A tyrosine at the end of a short helix, just ahead of a serine-proline-valine loop, was the landmark of this site on a KTSC domain-containing protein from Eubacteriales. The binder was an antibody Fv.

Target sequence: MNRQPVNSEKIKSVGYDIDARILEVELSSDLVYQYTDVPDLVYQGLLYSPVKDNYYESMFENGPYKRIRIQ

Starting design: VH: EVQLVESGGGVVQPGRSLRLSCAASGFTFSDHIMHWVRQAPGKGPEWVAVIMGDLGLSHSADSVKGRFTISRDNSFNTLYLQMNSLGPEDTAVYYCARQPLPDRDPDDEESSDFWGQGTLVTVSS VL: QSVLTQPPSVSGAPGQRVTISCTGSSSNIGAGGAVHWYQQLPGRAPKLLIFDNSRRPSGVPDRFSGSKSGTSASLAITGLQTEDEAYYYCQSEDKSLKAYVFGGGTKVTVL

In silico complex, binder last:
């Protein structure tokens, strides 16, 4: 999946497949996760939040979306 | 037709409160990230607060943190800004704004921003 | 004082090219913060002109273009027209301030 760099301490890059509703997150630790059934609004919230680390923690680390490690 | 109509502005004394409202129509309000942005006379815009569509996650600028609260009611397609402890530095036109969706087709109407005409708040003693 | 620095004004004759600089820092543009540009006509709300550094929303002519390099961004207007006379603002996100940040604005005057 193509990812774009983001302005965050925890997150290196983010990608989203709108048709599959899959969010892909590359962390600063080089781990890569995919999250399934992610609405476009939730992806946009991560992408453009000025507090991306807090958003990621609330919506994904502690959130309802199923996670798959792919790297 | 997309509309955002702000209301609730006016002239108030320092230390008082105001509640601004923004009525949205013509798009699926709950699908969109919403902002309050203010612009003091003769100045550039200053971002005030953002609220996400679901779960109510929000964040405010440090200059208003603890004094201003952004909220939304998706049932009534309405965005709010509760402004407490107002001072002269809060004098501005307050805009309600819809965040663009940058990964959508740029020809999609919902991929672009939209701003209301603003409501003026004047804090004067 | 604005977090992002813009020249207060630029001018050009019809048909010319003008550019507007937007200078940030390592906590915003230099940290990979996307740059957006807004046009504000007199008496109107701002309107998005360029998003995500260089992308144009529907209805924005291709004579408007944006670019980003290092800690700075630039908006170019080619084929300058009288209706382009407006204020132009850059906007980004700042990870240190945990906020969206704007430039102070540039008045474009068409001679």
């Amino acid at each position: 999946m193509n990812r774009q760099p983001v302005n965050s301490e925890k997150i290196k890059s983010v990608g989203y497949d709108i048709d599959a509703r899959i969010l892909e997150v590359e962390l600063s630790s080089d781990l890569v996760y995919q999250y399934t059934d992610v609405p476009d609004l939730v992806y946009q919230g991560l992408l453009y939040s000025p507090v991306k680390d807090n958003y990621y923690e609330s919506m994904f680390e502690n959130g309802p979306y199923k996670r798959i490690r792919i790297q | 037709e997309v509309q955002l109509v702000e209301s609730g502005g006016g002239v108030v004394q320092p230390g008082r409160s105001l509640r601004l409202s923004c009525a949205a129509s013509g798009f699926t309000f709950s699908d969109h990230i919403m902002h309050w942005v203010r612009q003091a006379p003769g100045k550039g815009p200053e971002w005030v607060a953002v609220i996400m569509g679901d779960l109510g996650l929000s964040h405010s600028a440090d200059s208003v943190k603890g004094r201003f609260t952004i909220s939304r009611d998706n049932s009534f397609n309405t965005l709010y800004l509760q402004m407490n402890s107002l001072g002269p530095e809060d004098t501005a036109v307050y805009y309600c704004a819809r965040q663009p969706l940058p990964d959508r087709d740029p020809d999609d109407e919902e991929s672009s921003d939209f701003w209301g005409q603003g409501t003026l708040v004047t804090v004067s003693s | 004082q604005s977090v992002l620095t813009q020249p207060p004004s630029v001018s050009g004759a019809p048909g010319q090219r003008v550019t507007i600089s937007c200078t940030g820092s390592s906590s915003n543009i230099g940290a990979g913060g996307a740059v957006h540009w807004y046009q504000q006509l007199p008496g109107r709300a701002p309107k998005l002109l360029i998003f995500d550094n260089s992308r144009r929303p529907s209805g924005v002519p291709d004579r408007f273009s944006g670019s980003k390099s290092g800690t700075s961004a630039s908006l170019a207007i080619t084929g300058l027209q009288t209706e382009d006379e407006a204020y132009y603002y850059c906007q980004s996100e700042d990870k240190s301030l945990k906020a969206y940040v704007f430039g102070g604005g540039t008045k474009v005057t068409v001679l």

All structures and binding changes here were computed, and none was checked by measurement. H: and L: mark the antibody's heavy and light chains, numbered sequentially along each chain, and unprefixed residues belong to the target.

At the start, that tyrosine, Tyr48, lay against H:Gln99, H:Pro102 and L:Tyr100. CDR-H2 covered Tyr55 and Met59, while CDR-L3 reached Asn7 and Lys52. Each mutant was made from the best design so far and compared with it.

## Mutant 1: H:M52L and H:D103N

With H:M52L and H:D103N in place, the binder was predicted to grip about as tightly as the starting design. In CDR-H2, H:Met52 had packed against Gly45, Ser49 and Tyr55, and leucine kept only Tyr55. In CDR-H3, asparagine gave up the hydrogen bond from H:Asp103 to Tyr43 and merely grazed that area. The lost contacts seemed dispensable, and neither swap was kept.

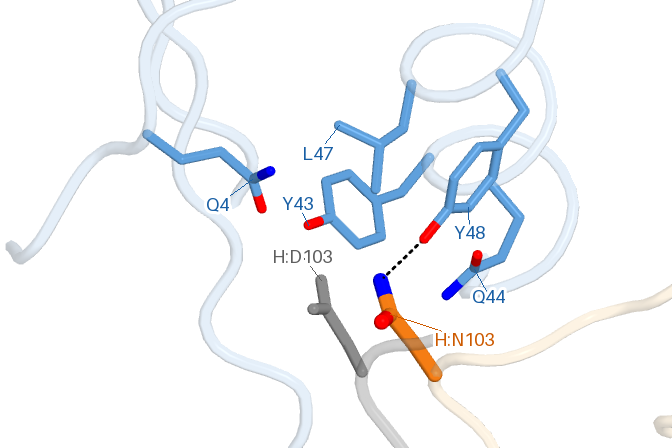
H:D103N beside target Tyr43, Gln44, Leu47 and Tyr48, with the old side chain gray, the new one orange and the target blue. Throughout, dashed lines are the polar contacts of just the one model drawn; the text counts only contacts that most of the models share.

## Mutant 2: L:S27F

For L:S27F, predicted binding held steady. L:Ser27 in CDR-L1 had only brushed Asn7. Phenylalanine hydrogen-bonded to it through the backbone, but the ring found nothing on the target to pack against, and serine stayed.

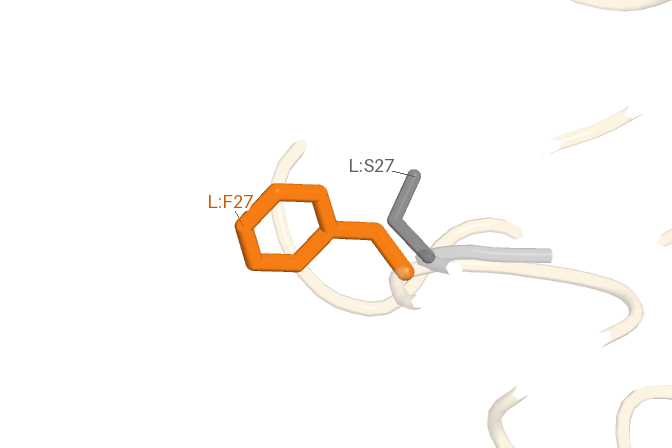
L:S27F, with no target residue near enough to be drawn.

## Mutant 3: H:M52R and L:G33A

Introduced together, H:M52R and L:G33A were a major setback for predicted binding. No reliable pose emerged, so both were dropped. Arginine may have been a poor fit for the uncharged Gly45, Ser49 and Tyr55 surface that methionine had covered. However, L:Gly33, at the fringe of Asn7, changed too, so the blame could not be assigned.

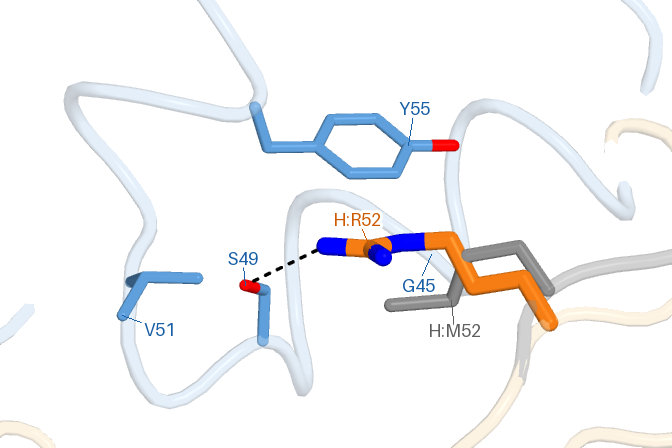
H:M52R with target Gly45, Ser49, Val51 and Tyr55.

## Mutant 4: H:D103I

H:D103I left the modelled binding essentially unchanged and was not kept. Isoleucine could not make the aspartate's hydrogen bond to Tyr43 and had no stable target contact. Elsewhere, H:Leu57 left Tyr55 and Met59, while CDR-H1 picked up Leu41, Gly45 and Pro50. As with asparagine here, the Tyr43 bond appeared optional.

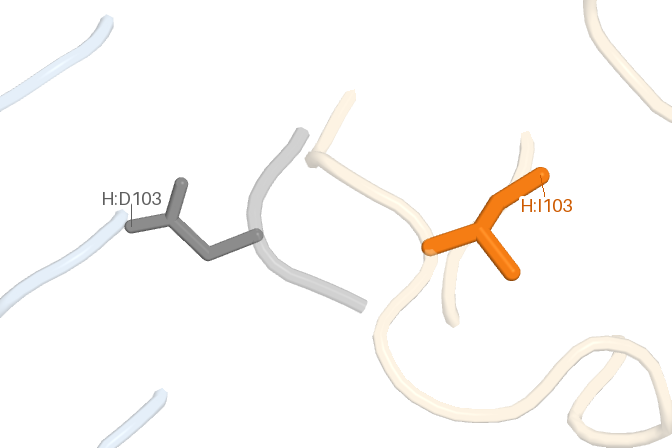
H:D103I, with the old binder laid onto the new pose and no target residue close enough to show.

## Mutant 5: L:G33S

L:G33S had no appreciable effect on predicted binding. Serine skimmed Asn7 much as glycine had, and its hydroxyl gained no partner on the target. L:Glu93 stopped packing on Asn7 and L:Tyr100 on Tyr48, without evident cost. Glycine was retained.

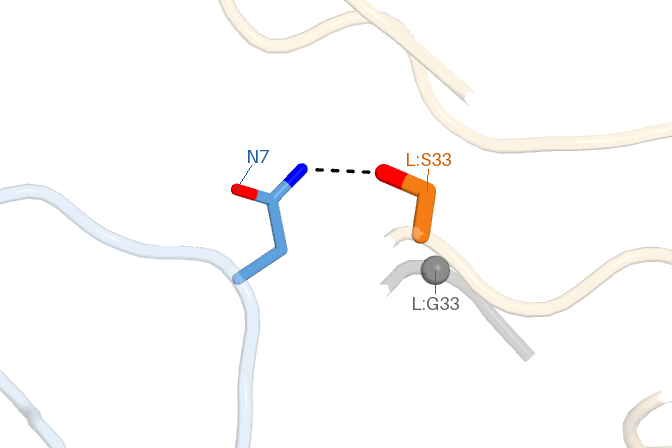
L:G33S next to target Asn7.

## Mutant 6: H:R104V and L:A99L

Once H:R104V and L:A99L were made, the binder was expected to hold the target far more loosely. It had no dependable pose, and the pair was discarded. Valine could not replace the salt bridge between H:Arg104 and Asp40, and leucine added bulk where L:Ala99 had just reached Pro50. Either lost charge pairing or crowding could have been responsible.

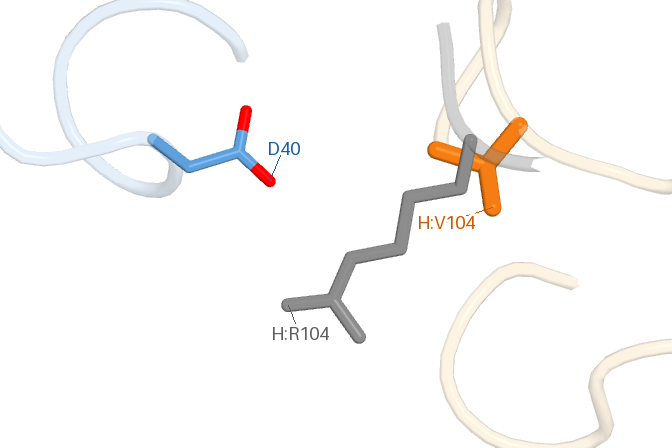
H:R104V with target Asp40.

## Mutant 7: L:G32N

For L:G32N, predicted binding was higher. L:Gly32 in CDR-L1 had made only glancing contact with Asn7, whereas asparagine packed against Pro5 and Val6. A modest side chain apparently extended the interface along this N-terminal loop, outweighing the loss of H:Ile33 packing on Gln44. This became the best design so far.

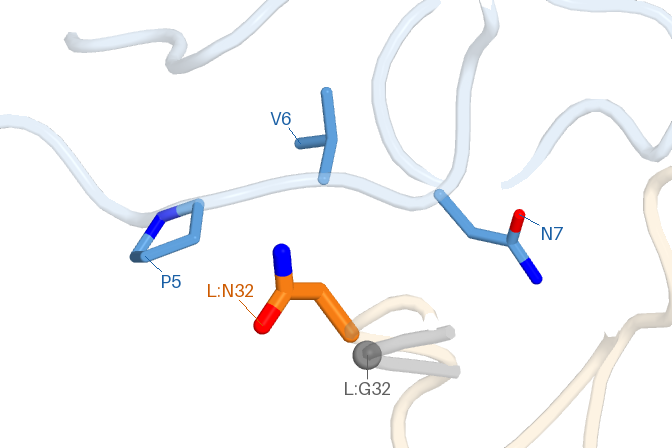
L:G32N with target Pro5, Val6 and Asn7.

## Mutant 8: H:L101R and L:A31G

Added to this design, H:L101R and L:A31G were an improvement in modelled binding, and both were carried forward. Arginine packed on Gln44 as leucine had, and glycine, like alanine, only skirted Val6 and Asn7. H:Ile33 regained Gln44 and H:Met52 met Gly45, while L:Asn28 lost a backbone hydrogen bond to Asn7. Arginine might suit the nearby acidic Asp40, but no salt bridge appeared, and neither swap could be credited alone.

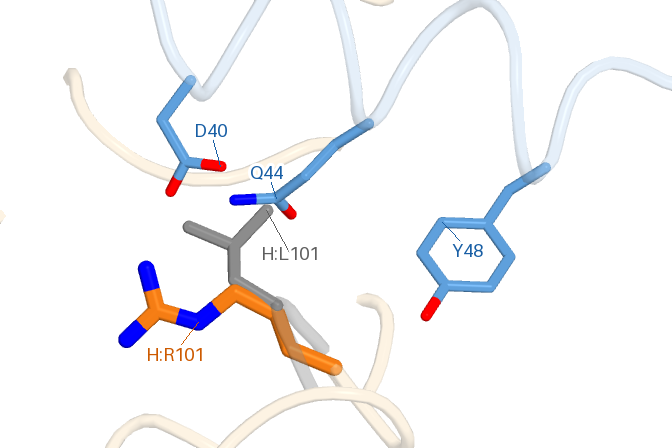
H:L101R with target Asp40, Gln44 and Tyr48.

## Mutant 9: H:L57M

H:L57M was computed to bind on a par with the best design so far. Methionine lay against Tyr55 and Met59 just as leucine had, suggesting that this hydrophobic patch accepted either nonpolar side chain. Leucine remained.

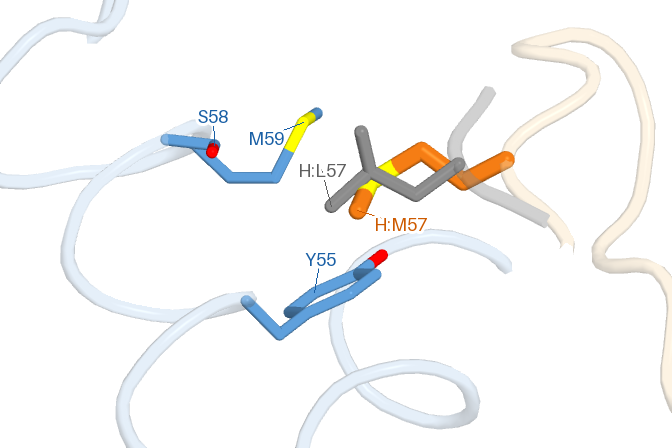
H:L57M with target Tyr55, Ser58 and Met59.

## Mutant 10: H:H59D

H:H59D weakened predicted binding and was set aside. Aspartate still packed on Val51, as histidine had, but a carboxylate is costly to shield from water and probably suited that nonpolar neighbour less well. L:Lys98 also lost Val51 and H:Met52 lost Ser49. New contacts with Leu41 and Pro50 did not compensate.

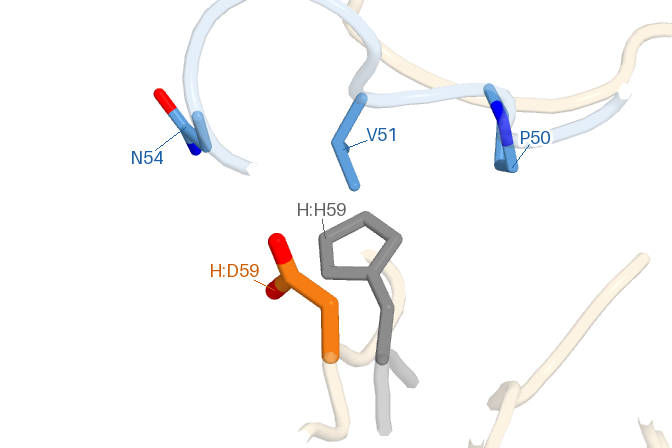
H:H59D with target Pro50, Val51 and Asn54.

## Mutant 11: L:Y100A

After L:Y100A, the predicted grip was much looser than that of the best design so far. L:Tyr100 in CDR-L3 had hydrogen-bonded to the backbone of Tyr48 and packed on Pro50. Alanine kept only the Pro50 contact. The pose shifted, with H:Ile33 and H:Met52 losing Gln44, Gly45 and Ser49. The tyrosine, which was retained, seemed to anchor the antibody at the helix end, where backbone carbonyls are typically free to accept a hydrogen bond.

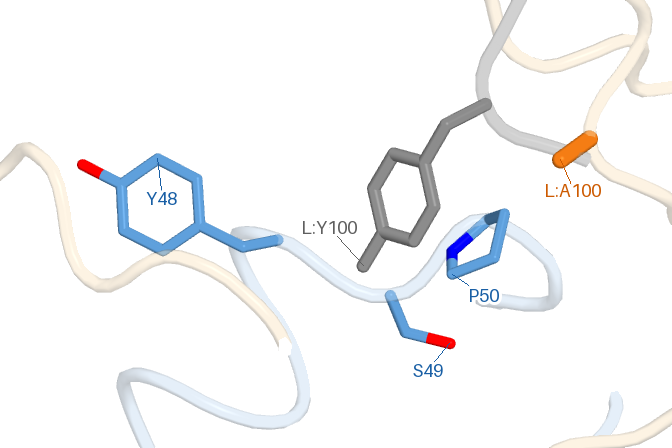
L:Y100A with target Tyr48, Ser49 and Pro50.

## Mutant 12: H:D31Y and L:E93R

For H:D31Y with L:E93R, computed binding was far lower. Tyrosine stayed at the margin of Leu41, like the aspartate before it. L:Glu93 had formed a salt bridge with Lys52. Arginine made new hydrogen bonds to the backbone of Ser49 and Pro50, but put a positive charge close to that lysine. Repulsion was the likeliest explanation, though the swaps were not separated. Neither was kept.

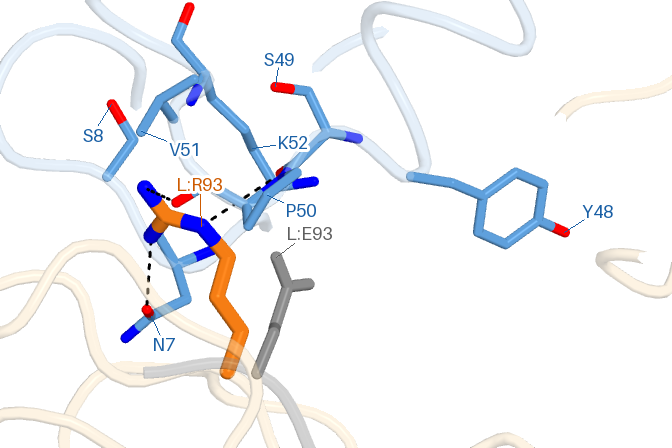
L:E93R with target Asn7, Ser49, Pro50 and Lys52.

## Mutant 13: H:Q99H

In this binder, H:Q99H was a neutral change for predicted binding. Histidine took over the glutamine's packing against Tyr48, and a ring apparently offered no advantage over an amide. Glutamine stayed.

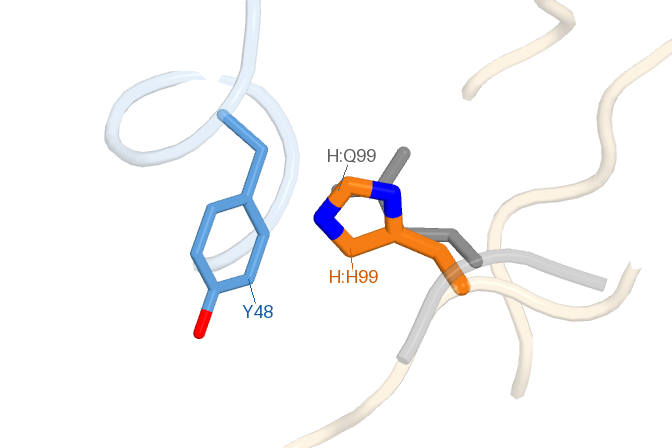
H:Q99H against target Tyr48.

## Mutant 14: H:I33A

H:I33A was predicted to be a step back from the best design so far. H:Ile33 in CDR-H1 had packed on Gln44, whereas alanine only grazed Leu41, probably leaving a gap against the helix. The H:Asp103 bond to Tyr43 also went. Although H:Arg101 gained a salt bridge with Asp40 and H:Trp47 reached Pro50, the swap was dropped.

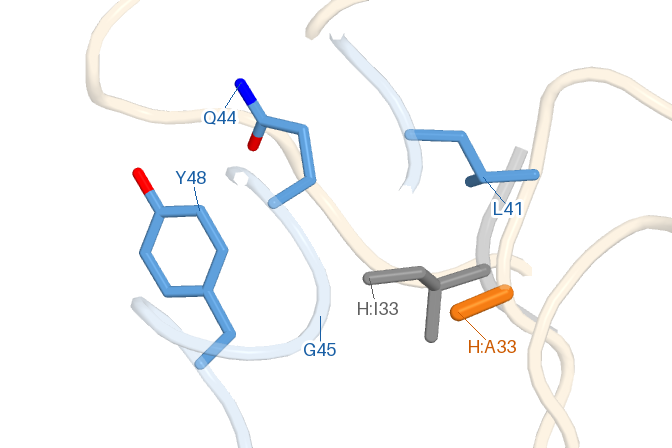
H:I33A with target Leu41, Gln44, Gly45 and Tyr48.

## Mutant 15: L:S27F

Repeated on the current background, L:S27F made no real difference to modelled binding. L:Ser27 by now had its own backbone hydrogen bond to Asn7, and phenylalanine simply preserved it. A main-chain contact needs no particular side chain, and serine was kept.

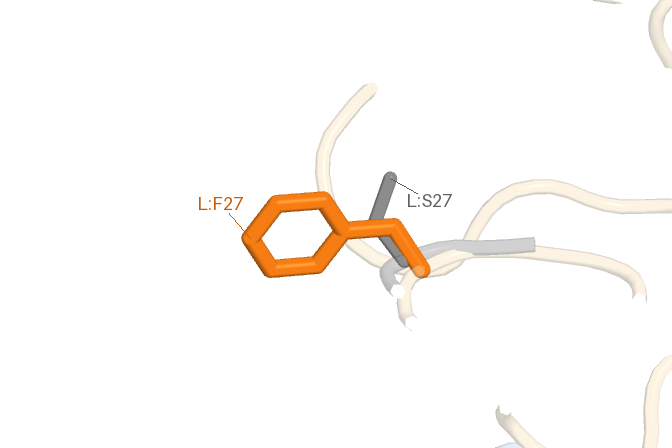
L:S27F, with no target residue within drawing range.

## Mutant 16: H:P100R

With H:P100R, the binder was predicted to hold on more tightly, making this the best design so far. H:Pro100 in CDR-H3 had barely reached Tyr48, whereas arginine hydrogen-bonded to it through its own backbone. H:Ile33 also gained Tyr48, and H:Trp47 and H:Val50 closed on Pro50. Replacing proline frees a backbone NH and relaxes the chain, which may have let the loop settle better. The arginine's charge had no evident partner.

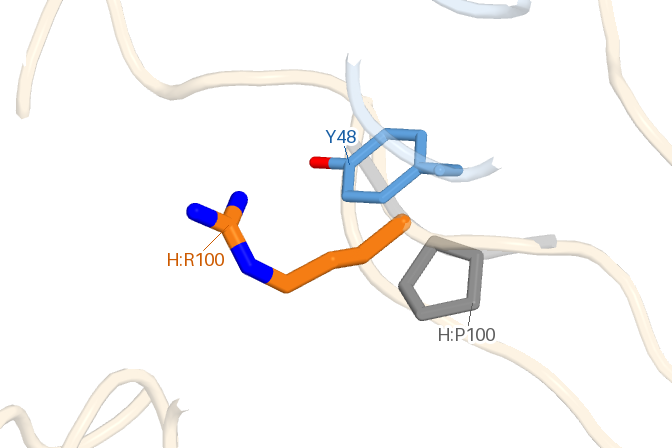
H:P100R beside target Tyr48.

## Mutant 17: H:Q99H

For H:Q99H, now next to H:Arg100, expected binding stayed level. Histidine again packed on Tyr48 as glutamine had, and H:Met52 gained Tyr55. The H:Arg100 backbone bond vanished, along with the H:Trp47 and H:Val50 contacts on Pro50, so these alone may not have explained the previous gain. The swap was not adopted.

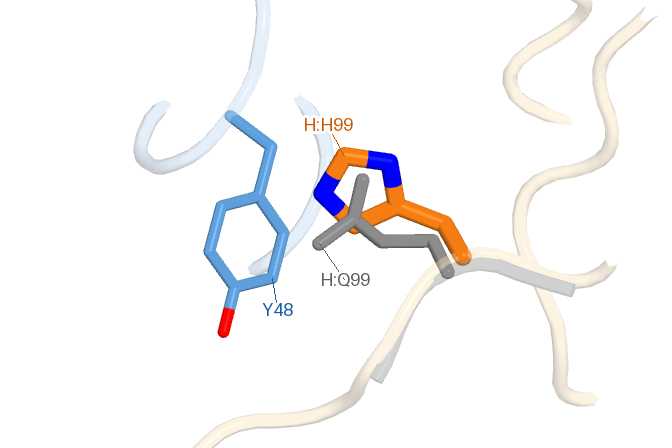
H:Q99H with target Tyr48.

## Mutant 18: H:M52L and H:Q99H

Combined, H:M52L and H:Q99H were neutral for predicted binding, and neither was kept. Leucine traded the methionine's contact on Ser49 for Gly45 and Tyr55, while histidine stayed on Tyr48. The H:Arg100 bond and the H:Val50 contact with Pro50 were again lost. Both positions seemed to tolerate a replacement of similar size and character.

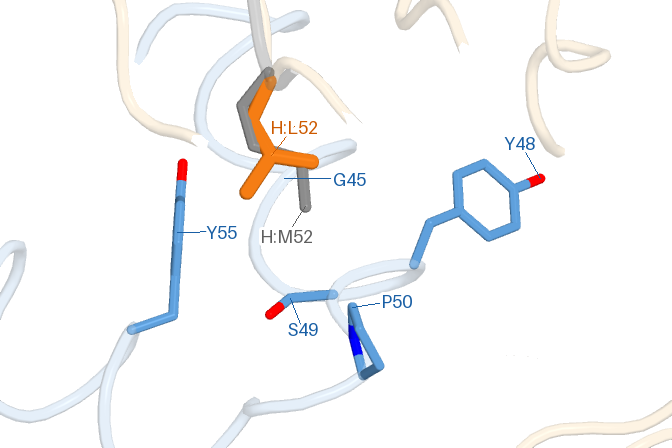
H:M52L with target Gly45, Tyr48, Ser49, Pro50 and Tyr55.

## The final design

The best design overall was mutant 16, carrying L:G32N, H:L101R, L:A31G and H:P100R. It was predicted to bind far better than the starting design, with a confidently modelled interface.

Final sequence: VH: EVQLVESGGGVVQPGRSLRLSCAASGFTFSDHIMHWVRQAPGKGPEWVAVIMGDLGLSHSADSVKGRFTISRDNSFNTLYLQMNSLGPEDTAVYYCARQRRPDRDPDDEESSDFWGQGTLVTVSS VL: QSVLTQPPSVSGAPGQRVTISCTGSSSNIGGNGAVHWYQQLPGRAPKLLIFDNSRRPSGVPDRFSGSKSGTSASLAITGLQTEDEAYYYCQSEDKSLKAYVFGGGTKVTVL

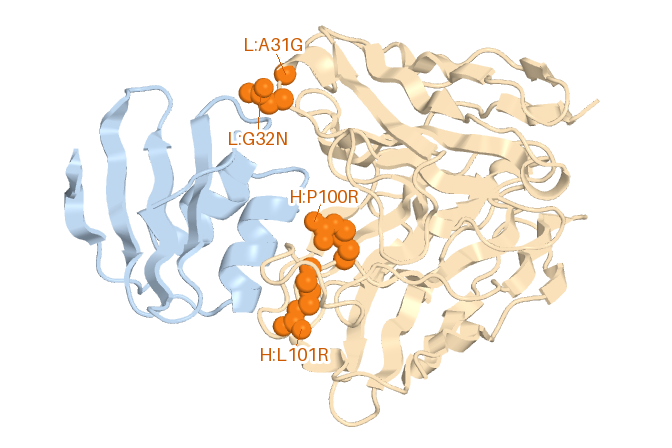
The whole final complex, with the target pale blue, the binder pale orange and the side chains that differ from the start as orange spheres.

## What this target wants

The predictions favored a binder centred on Tyr48 and the adjoining Pro50 and Val51. They preferred tyrosine at L:100 to bond with the Tyr48 backbone, isoleucine over alanine at H:33 against the helix, and histidine over aspartate at H:59. Arginine beat proline at H:100, perhaps through backbone freedom, while glutamine and histidine served equally at H:99.

Around this core, the models favored asparagine at L:32 to reach Pro5, and arginine at H:101 together with glycine at L:31. Leucine or methionine suited H:52 and H:57 on the Tyr55 side. H:103 and L:27 tolerated quite different side chains.

The changes to avoid were shrinking L:Tyr100 or H:Ile33 to alanine and placing an acid against Val51. Less certainly, because the evidence came from paired swaps, the predictions argued for keeping L:Glu93 opposite Lys52, retaining H:Arg104 and a small L:99, and keeping arginine out of H:52.